# Side chains at a minibinder's interface with a Spirochaetaceae phosphoesterase

The surface covered by this binder combined strands, loops and a short helical stretch of a phosphoesterase from a Spirochaetaceae bacterium. It offered hydrophobic side chains alongside a tyrosine, a histidine and some acidic residues. All structures and binding effects here were computed rather than measured, so they may be mistaken.

Target sequence: MKIAIISDIHDNVWNLRSVLAVLDDADAMLCCGDLCAPFMVARLVDGFGSRPIHIVFGNNDGDLYRITEAASKFDNVQLHGELFSGRLGGRSFVATHYDTVAAAIDTSKADVVCYGHNHQYALERNANSWVINPGAVMGYTPAGNKEIPVSYVIYDTDLHLAEGRQIGNGNRCGSRPEPLPGPADQASGAHSG

Starting binder, 63 residues: GPHPPTPRERRLMQRAAELDREIILRARMLDNKDELGLSDEGIALVRASIKVLAAEFVDVKAQ

Backbone model:
């Protein structure tokens, strides 16, 4: 199955709509937190429909009571608190909003480790495990007060393969996803055949 | 499953919740390390503590 991995929406309904419009091939979603407002749950469902949506909370998800209430209206939305450790599509996942927690996970015990928080896309392979930050749907990083591309990751559980993708920031009509770089641990040398 | 949790299952759920809180507290300490005045040694100890706690969390959740 194909799992769309997103994070750090920060109430950007416009960028979220653009991302959801290019996820028709995904079977499920994993959101690594910072929605942030309760109404964002319905915005996820608006564009993803009845497909499973898994959410962990980030540090800016402040109204947890009303987020939980909003999610209870949809059978396909699962809230996992601040840490998720479980199986999706036959693969073991650990999901957390915090980069410091993700860095502490023993990758020999998970097929996929997902995080967010710092708004920095990263797609890395550590032995037989993926370590994934999908970047920010918000299209913005507070640390540099900068616009950044909107990014997300597609993970294929059958192939154990992940691909980063980006789209234009803001209200750009007709944006097509473009590939992002793969694992950072590979040398720049190319191999054919 | 459709059944109420057993006493063992309740203890595991409680332990997982305790680990979650301890891990997140330490993650927030690292987010605020400069404001808290953490030394390099203090930062290393907090990171090592998260590693131990997270390993137990994953083990508890696998049961």
């Amino acid at each position: 199955m194909k799992i769309a991995i997103i994070s750090d929406i920060h109430d950007n309904v416009w960028n979220l709509r653009s991302v959801l419009a290019v996820l028709d091939d995904a079977d499920a979603m994993l959101c690594c937190g910072d929605l942030c407002a309760p109404f964002m749950v319905a915005r996820l469902v608006d564009g993803f429909g009845s497909r499973p949506i898994h959410i962990v909370f980030g540090n800016n998800d402040g109204d947890l009571y009303r987020i939980t209430e909003a999610a209870s209206k949809f059978d396909n939305v699962q809230l996992h608190g601040e840490l998720f450790s479980g199986r999706l599509g036959g693969r073991s996942f650990v999901a957390t909003h915090y980069d410091t927690v993700a860095a502490a996970i023993d990758t020999s015990k998970a097929d996929v480790v997902c995080y967010g928080h710092n708004h920095q896309y990263a797609l890395e392979r550590n032995a037989n495990s993926w370590v994934i930050n999908p970047g920010a749907v918000m299209g913005y990083t507070p640390a540099g007060n900068k616009e950044i591309p909107v990014s997300y990751v597609i993970y294929d559980t059958d192939l154990h393969l992940a691909e980063g993708r980006q789209i234009g920031n803001g209200n750009r009509c007709g944006s097509r996803p473009e590939p992002l770089p793969g694992p950072a641990d590979q040398a720049s040398g190319a191999h054919s055949g | 499953g459709p059944h109420p949790p057993t006493p063992r299952e309740r203890r595991l759920m409680q332990r997982a919740a305790e680990l979650d809180r301890e891990i997140i507290l330490r993650a927030r300490m690292l987010d605020n390390k400069d404001e808290l005045g953490l030394s390099d040694e203090g930062i290393a100890l907090v990171r090592a503590s998260i590693k131990v706690l997270a390993a137990e969390f994953v083990d508890v959740k696998a049961q």

In the starting model, the binder's first helix laid I23 against target V101, I24 against E82 and Y98, A27 against Y98, and L30 against T100. Binder D20 and R28 sat near target E82, while binder D31 reached target H117. From the second helix, I50 met target A104, F57 met L83 and S85, and K61 met S85. A script chose the substitutions, and each candidate was compared with the working design, meaning the best one up to that point.

## The first helix around target E82

Carrying L25->V, the binder was predicted to bind better than the starting design. Neither leucine nor valine at this first-helix position kept up a contact with the target, although binder D20 gained a hydrogen bond to the backbone of target E82. The benefit may have been indirect, perhaps a small change in how the helix sat. V25 became part of the working design.

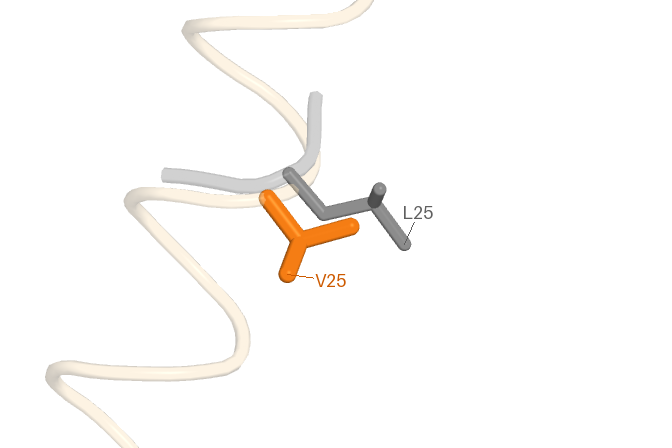
Binder L25->V, with the old side chain gray and the new one orange; target residues, blue in close-ups, are too distant to appear here. In every panel, a dashed line is a polar contact in that particular model; the text counts only contacts that most of the models share.

Following I24->R, the target was expected to be bound far more weakly than by the working design. Isoleucine had rested against target E82 and Y98, whereas the arginine candidate could not be placed reliably. Arginine beside a glutamate may sound attractive, but this spot probably needed compact, nonpolar packing against the tyrosine ring. I24 stayed.

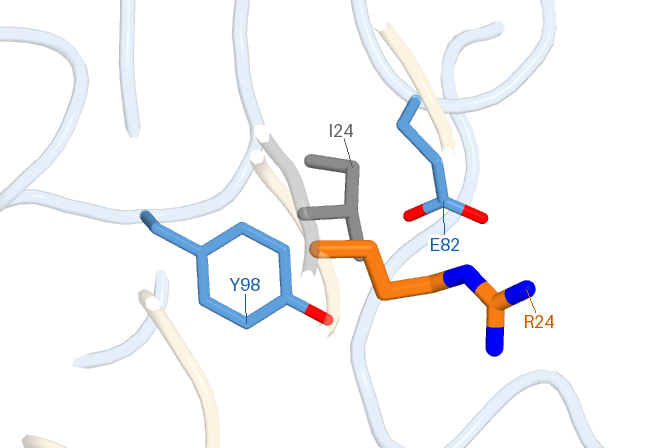
Binder I24->R beside target E82 and Y98.

Honestly, the D20->F mutant looked like a big step backward in predicted binding. Aspartate had hydrogen-bonded to the backbone of target E82, despite lying near that residue's negative charge. With phenylalanine, no convincing bound arrangement emerged. The ring removed the charge conflict, but it could not make that bond and may have been too bulky, so it was dropped.

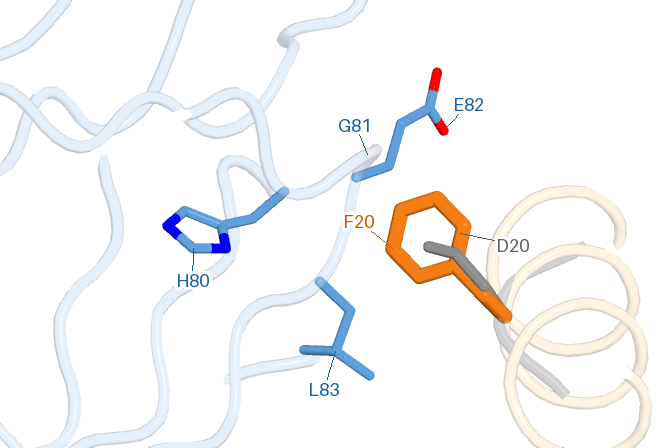
Binder D20->F, overlaid on the earlier design's pose, with target H80, G81, E82 and L83.

## Across both helices

For the F57->M variant, the computed result was a large loss of binding relative to the working design. Phenylalanine on the second helix had lain against target L83 and S85, and methionine left the binder's placement uncertain. Both are hydrophobic, which suggested that the broad, rigid shape of the ring mattered too. F57 was retained.

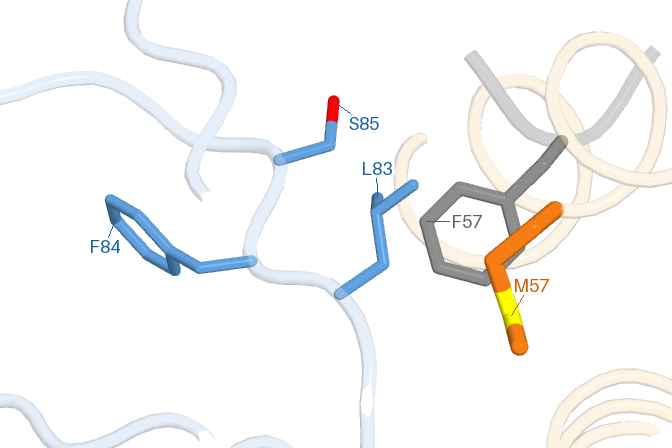
Binder F57->M with target L83, F84 and S85.

With Q14->A, the binder was modelled as binding better than the working design. This first-helix position had no lasting target contact before or after, so the contacts did not explain the gain. Alanine favors helix formation and may have steadied the helix that carried much of the interface. A14 was carried forward with V25.

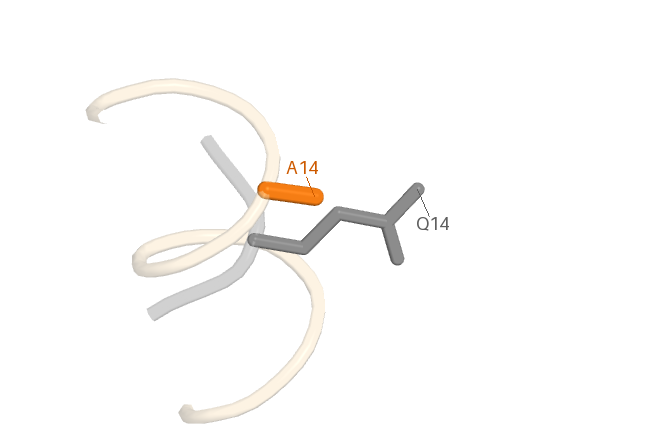
Binder Q14->A, with no target residue near enough to draw.

After R47->K, predicted binding fell below that of the working design. Arginine on the second helix had only grazed target T100, and lysine made no consistent contact. Since the positive charge was preserved, arginine's longer reach may have counted, though so faint a contact was thin evidence. The working design kept R47.

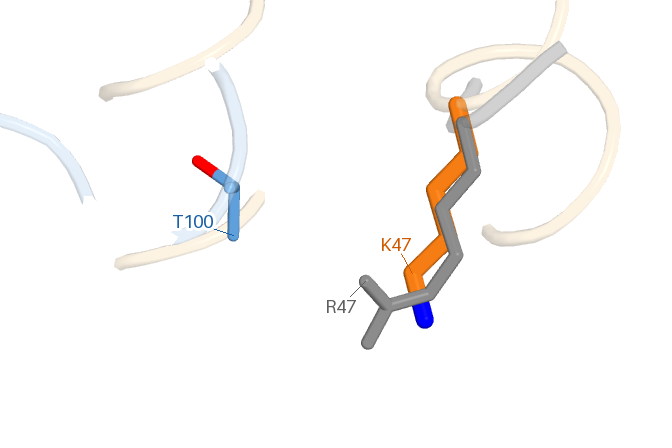
Binder R47->K near target T100.

## Polar contacts at target H117 and E82

Frankly, the D31->L mutant looked like a major setback in the predictions. Aspartate, toward the end of the first helix, had both touched and hydrogen-bonded to target H117, while sitting near the like charge of target D99. The leucine candidate had no dependable pose. Losing the polar bond apparently outweighed any relief from repulsion, and D31 remained.

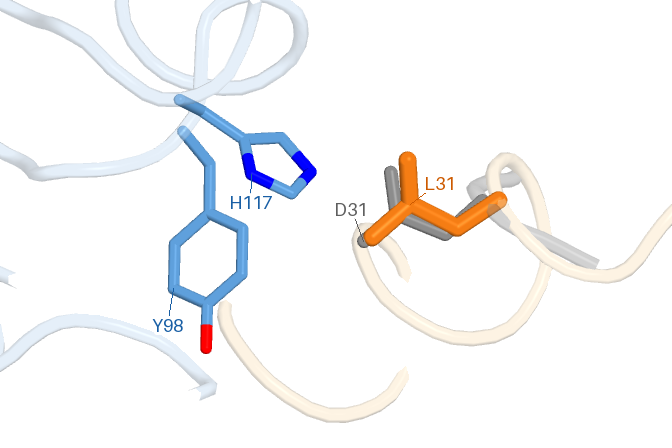
Binder D31->L, superimposed on the earlier design's pose, with target Y98 and H117.

When binding was computed for the D20->E variant, the result was a large gain over the working design. In that design's model, D20 sat near the charge of target E82 but no longer showed the backbone hydrogen bond. Glutamate made that bond and also packed against target E82 and L83, with the like charges still close. Its extra methylene plausibly supplied the reach for both bonding and packing. E20 joined A14 and V25 in the working design.

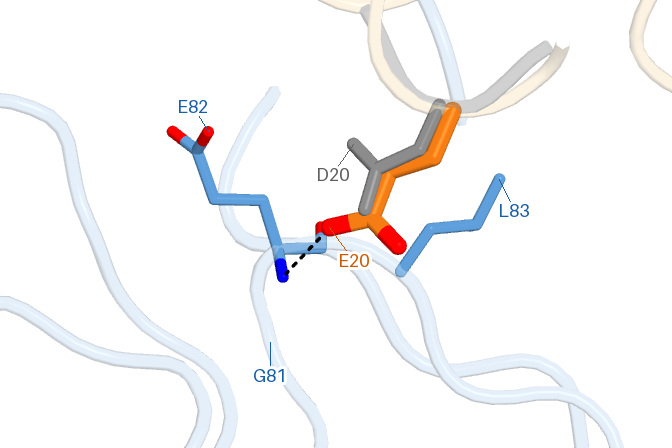
Binder D20->E with target G81, E82 and L83.

Carrying E20->H, the binder was predicted to bind far worse than the working design. Histidine kept the hydrogen bond to the backbone of target E82, still leaned on E82 and L83, and removed the like-charge pairing. Those contacts did not account for the loss, a reminder that similar contacts need not mean similar predicted binding. E20 stayed in place.

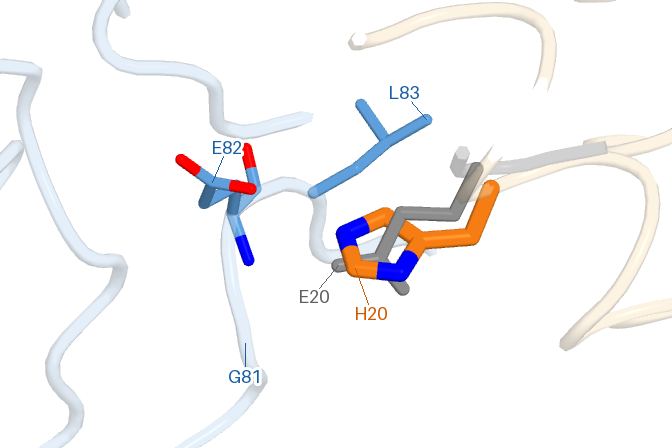
Binder E20->H with target G81, E82 and L83.

## The second helix and the target's strands

Following V58->I, the target was expected to be held about as well as by the working design. Valine had just brushed target S85, V94 and K109, while the larger isoleucine settled against V94, I105 and K109. Fuller packing brought no clear benefit, suggesting that this position contributed little. The substitution was not adopted.

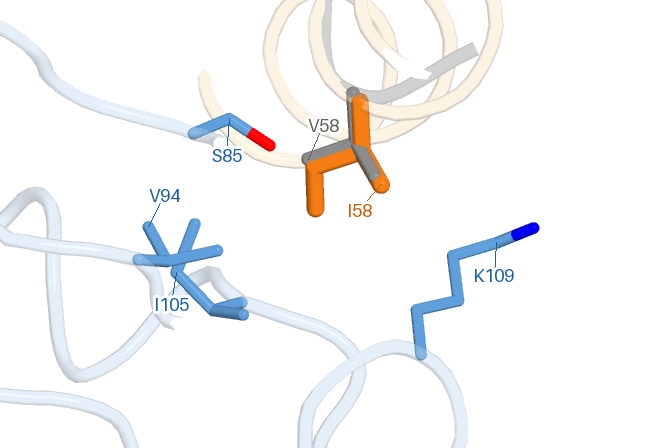
Binder V58->I among target S85, V94, I105 and K109.

The A44->R mutant honestly looked like a long step backward in modelled binding. Neither residue at this second-helix position engaged the target consistently. Elsewhere, binder D31 was no longer close to target D99, which alone should not have hurt. It may have signalled a shift in the binder's seating, but the contacts left the cause unclear. A44 was kept.

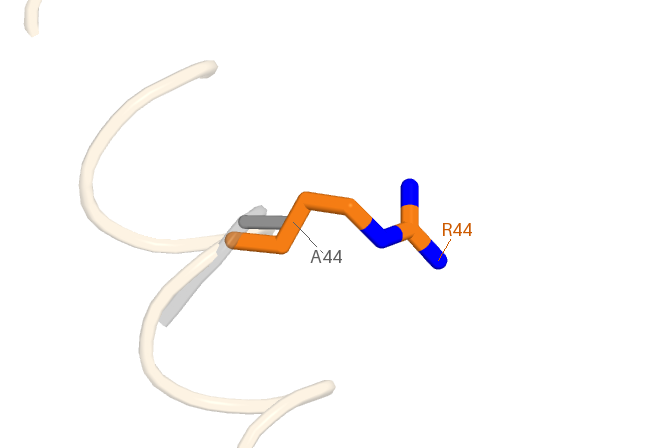
Binder A44->R, with no target residue within drawing distance.

For the F57->R variant, the binding prediction came out far below the working design. The ring's contacts with target L83 and S85 gave way to a complex with no trustworthy arrangement. A charged group probably suited this largely hydrophobic neighborhood poorly, but uncharged methionine had also fared badly, so loss of the ring was the simpler shared explanation. F57 stayed.

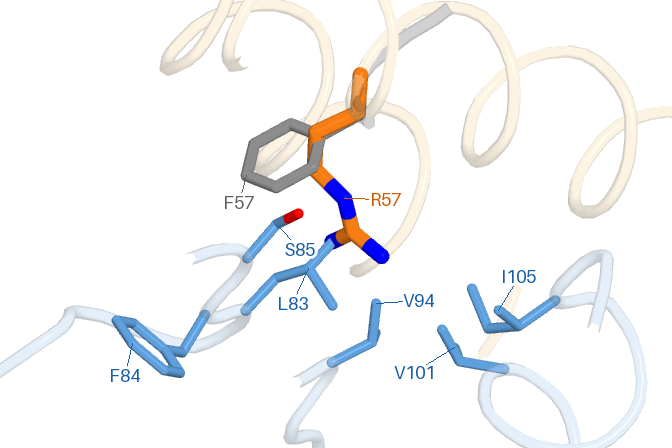
Binder F57->R, laid onto the earlier design's pose, with target L83, F84, S85, V94, V101 and I105.

## The binder's N-terminal loop

With P4->N, the binder was predicted to bind much like the working design. Neither side chain held a contact with the target, so trading rigid proline for a more flexible, polar residue seemed to matter little in this loop. P4 was left as it was.

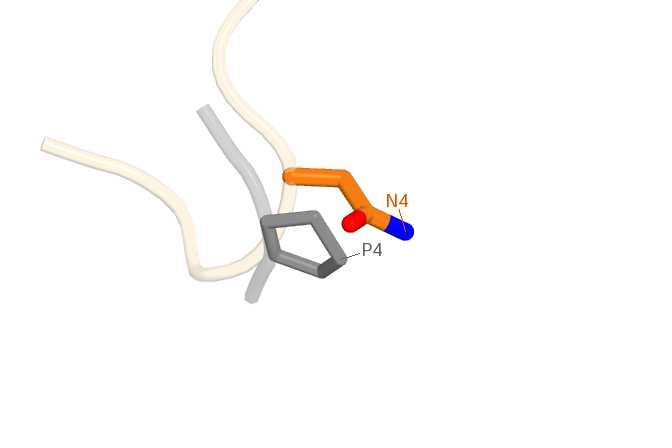
Binder P4->N, with no target residue close enough to show.

After H3->R, computed binding was about level with the working design. Histidine had no regular partner on the target, and arginine found none. Adding positive charge here apparently did little, despite the acidic residues at the target site, and H3 was retained.

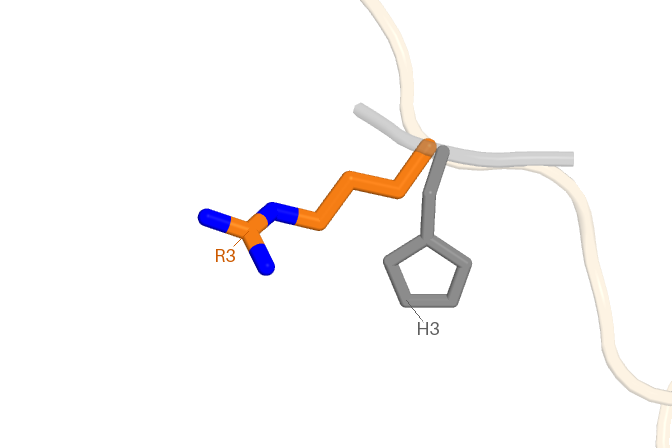
Binder H3->R, with no target residue near enough to appear.

## The first helix along the target's loops

Frankly, the D31->W mutant looked much worse than the working design in predicted binding. Tryptophan still lay against target H117 and removed the charge conflict with target D99, but the hydrogen bond to H117 was gone. Together with the leucine result, this suggested that hydrophobic contact could not replace a small hydrogen-bonding partner for the histidine. D31 was kept.

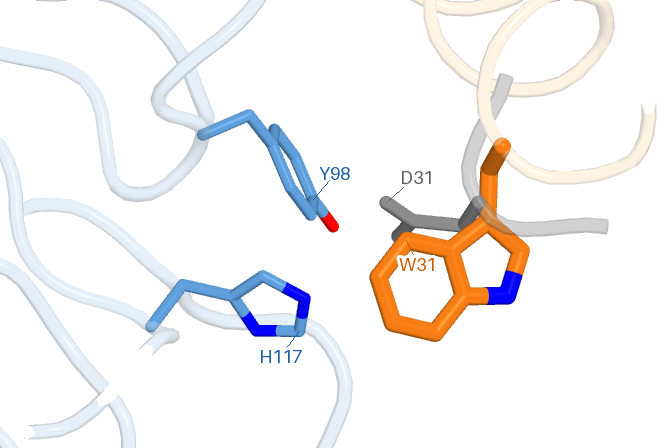
Binder D31->W beside target Y98 and H117.

Binding was modelled for the R28->Y variant, and the result was a large loss against the working design. Arginine had formed a salt bridge with target E82, whereas the tyrosine candidate had no well-defined placement. A neutral ring could not reproduce that pairing, which may also have offset the negative charge of binder E20 nearby. R28 remained.

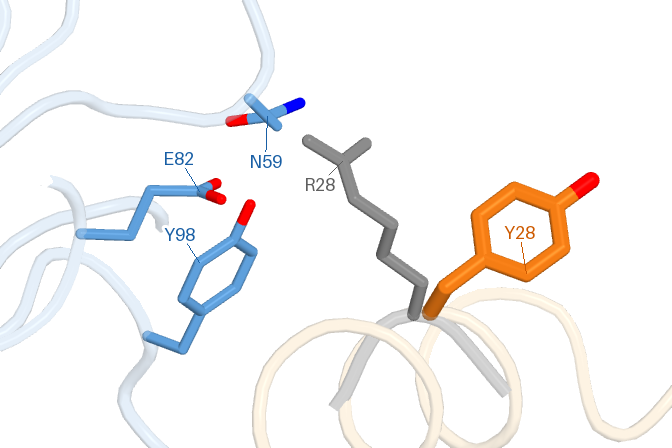
Binder R28->Y with target N59, E82 and Y98.

Carrying E20->K, the binder was expected to bind worse than the working design. Lysine hydrogen-bonded to the backbones of target H80 and L83 and still touched L83, but it gave up glutamate's backbone bond and packing at target E82. Reversing the charge produced no salt bridge with E82. Across the substitutions at this position, precise fit seemed to matter more than opposite charges, and E20 was retained.

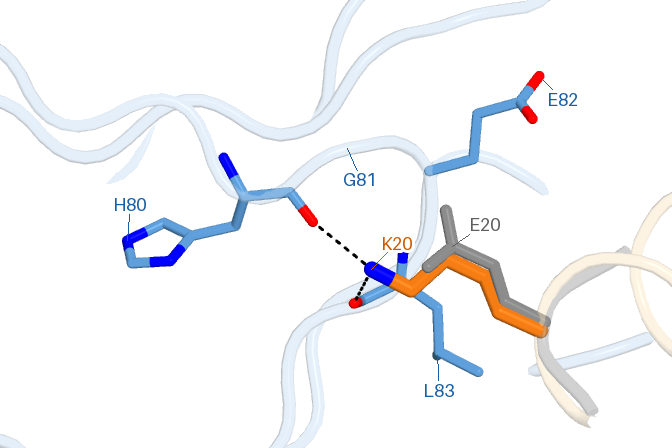
Binder E20->K with target H80, G81, E82 and L83.

Following A27->I, the predicted hold on the target was far weaker than the working design's. Alanine had tucked its methyl group against target Y98, and with isoleucine the binder's position could not be established. The larger, branched side chain probably lacked room where the helix approached the ring. A27 stayed.

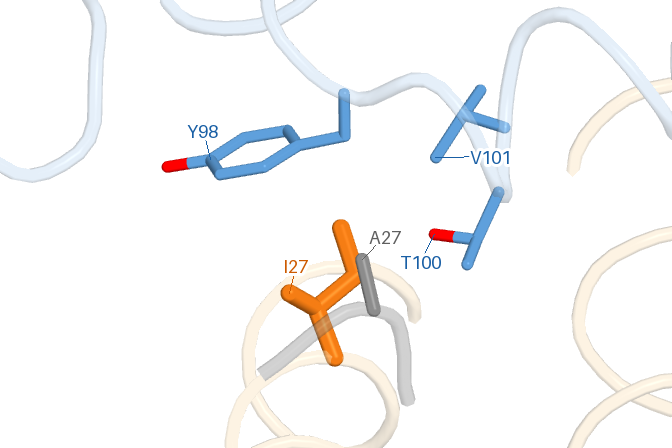
Binder A27->I with target Y98, T100 and V101.

## The interface as a whole

The best design overall combined Q14->A, D20->E and L25->V. It was predicted to bind far better than the start, and its interface was modelled with confidence.

Final sequence: GPHPPTPRERRLMARAAELEREIIVRARMLDNKDELGLSDEGIALVRASIKVLAAEFVDVKAQ

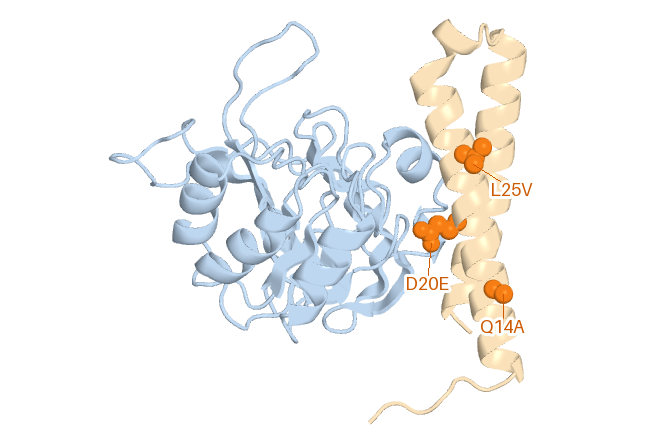
The whole final complex, with the target pale blue, the binder pale orange, and the changed binder side chains A14, E20 and V25 as orange spheres.

On the first helix, the predictions favored glutamate at binder position 20 to reach the backbone of target E82 and pack against E82 and L83, arginine at 28 to pair with E82, and aspartate at 31 to hydrogen-bond with target H117. Against target Y98, they preferred nonpolar isoleucine at binder position 24 and small alanine at 27. On the second helix, they favored phenylalanine at 57 over target L83 and S85, and arginine over lysine at 47. Binder I23, L30, I50 and K61 also packed against the target but were never varied.

Away from direct contact, the predictions favored alanine at binder positions 14 and 44 and valine at 25, while the substitutions at 3 and 4, like extra packing at 58, made little difference. They argued against arginine at 24 or 44, added bulk at 27, rings at 20 or 28, hydrophobic replacements at 31, and flexible chains in place of F57. They also discouraged removing binder E20 or D31 merely because an acidic target residue lay nearby.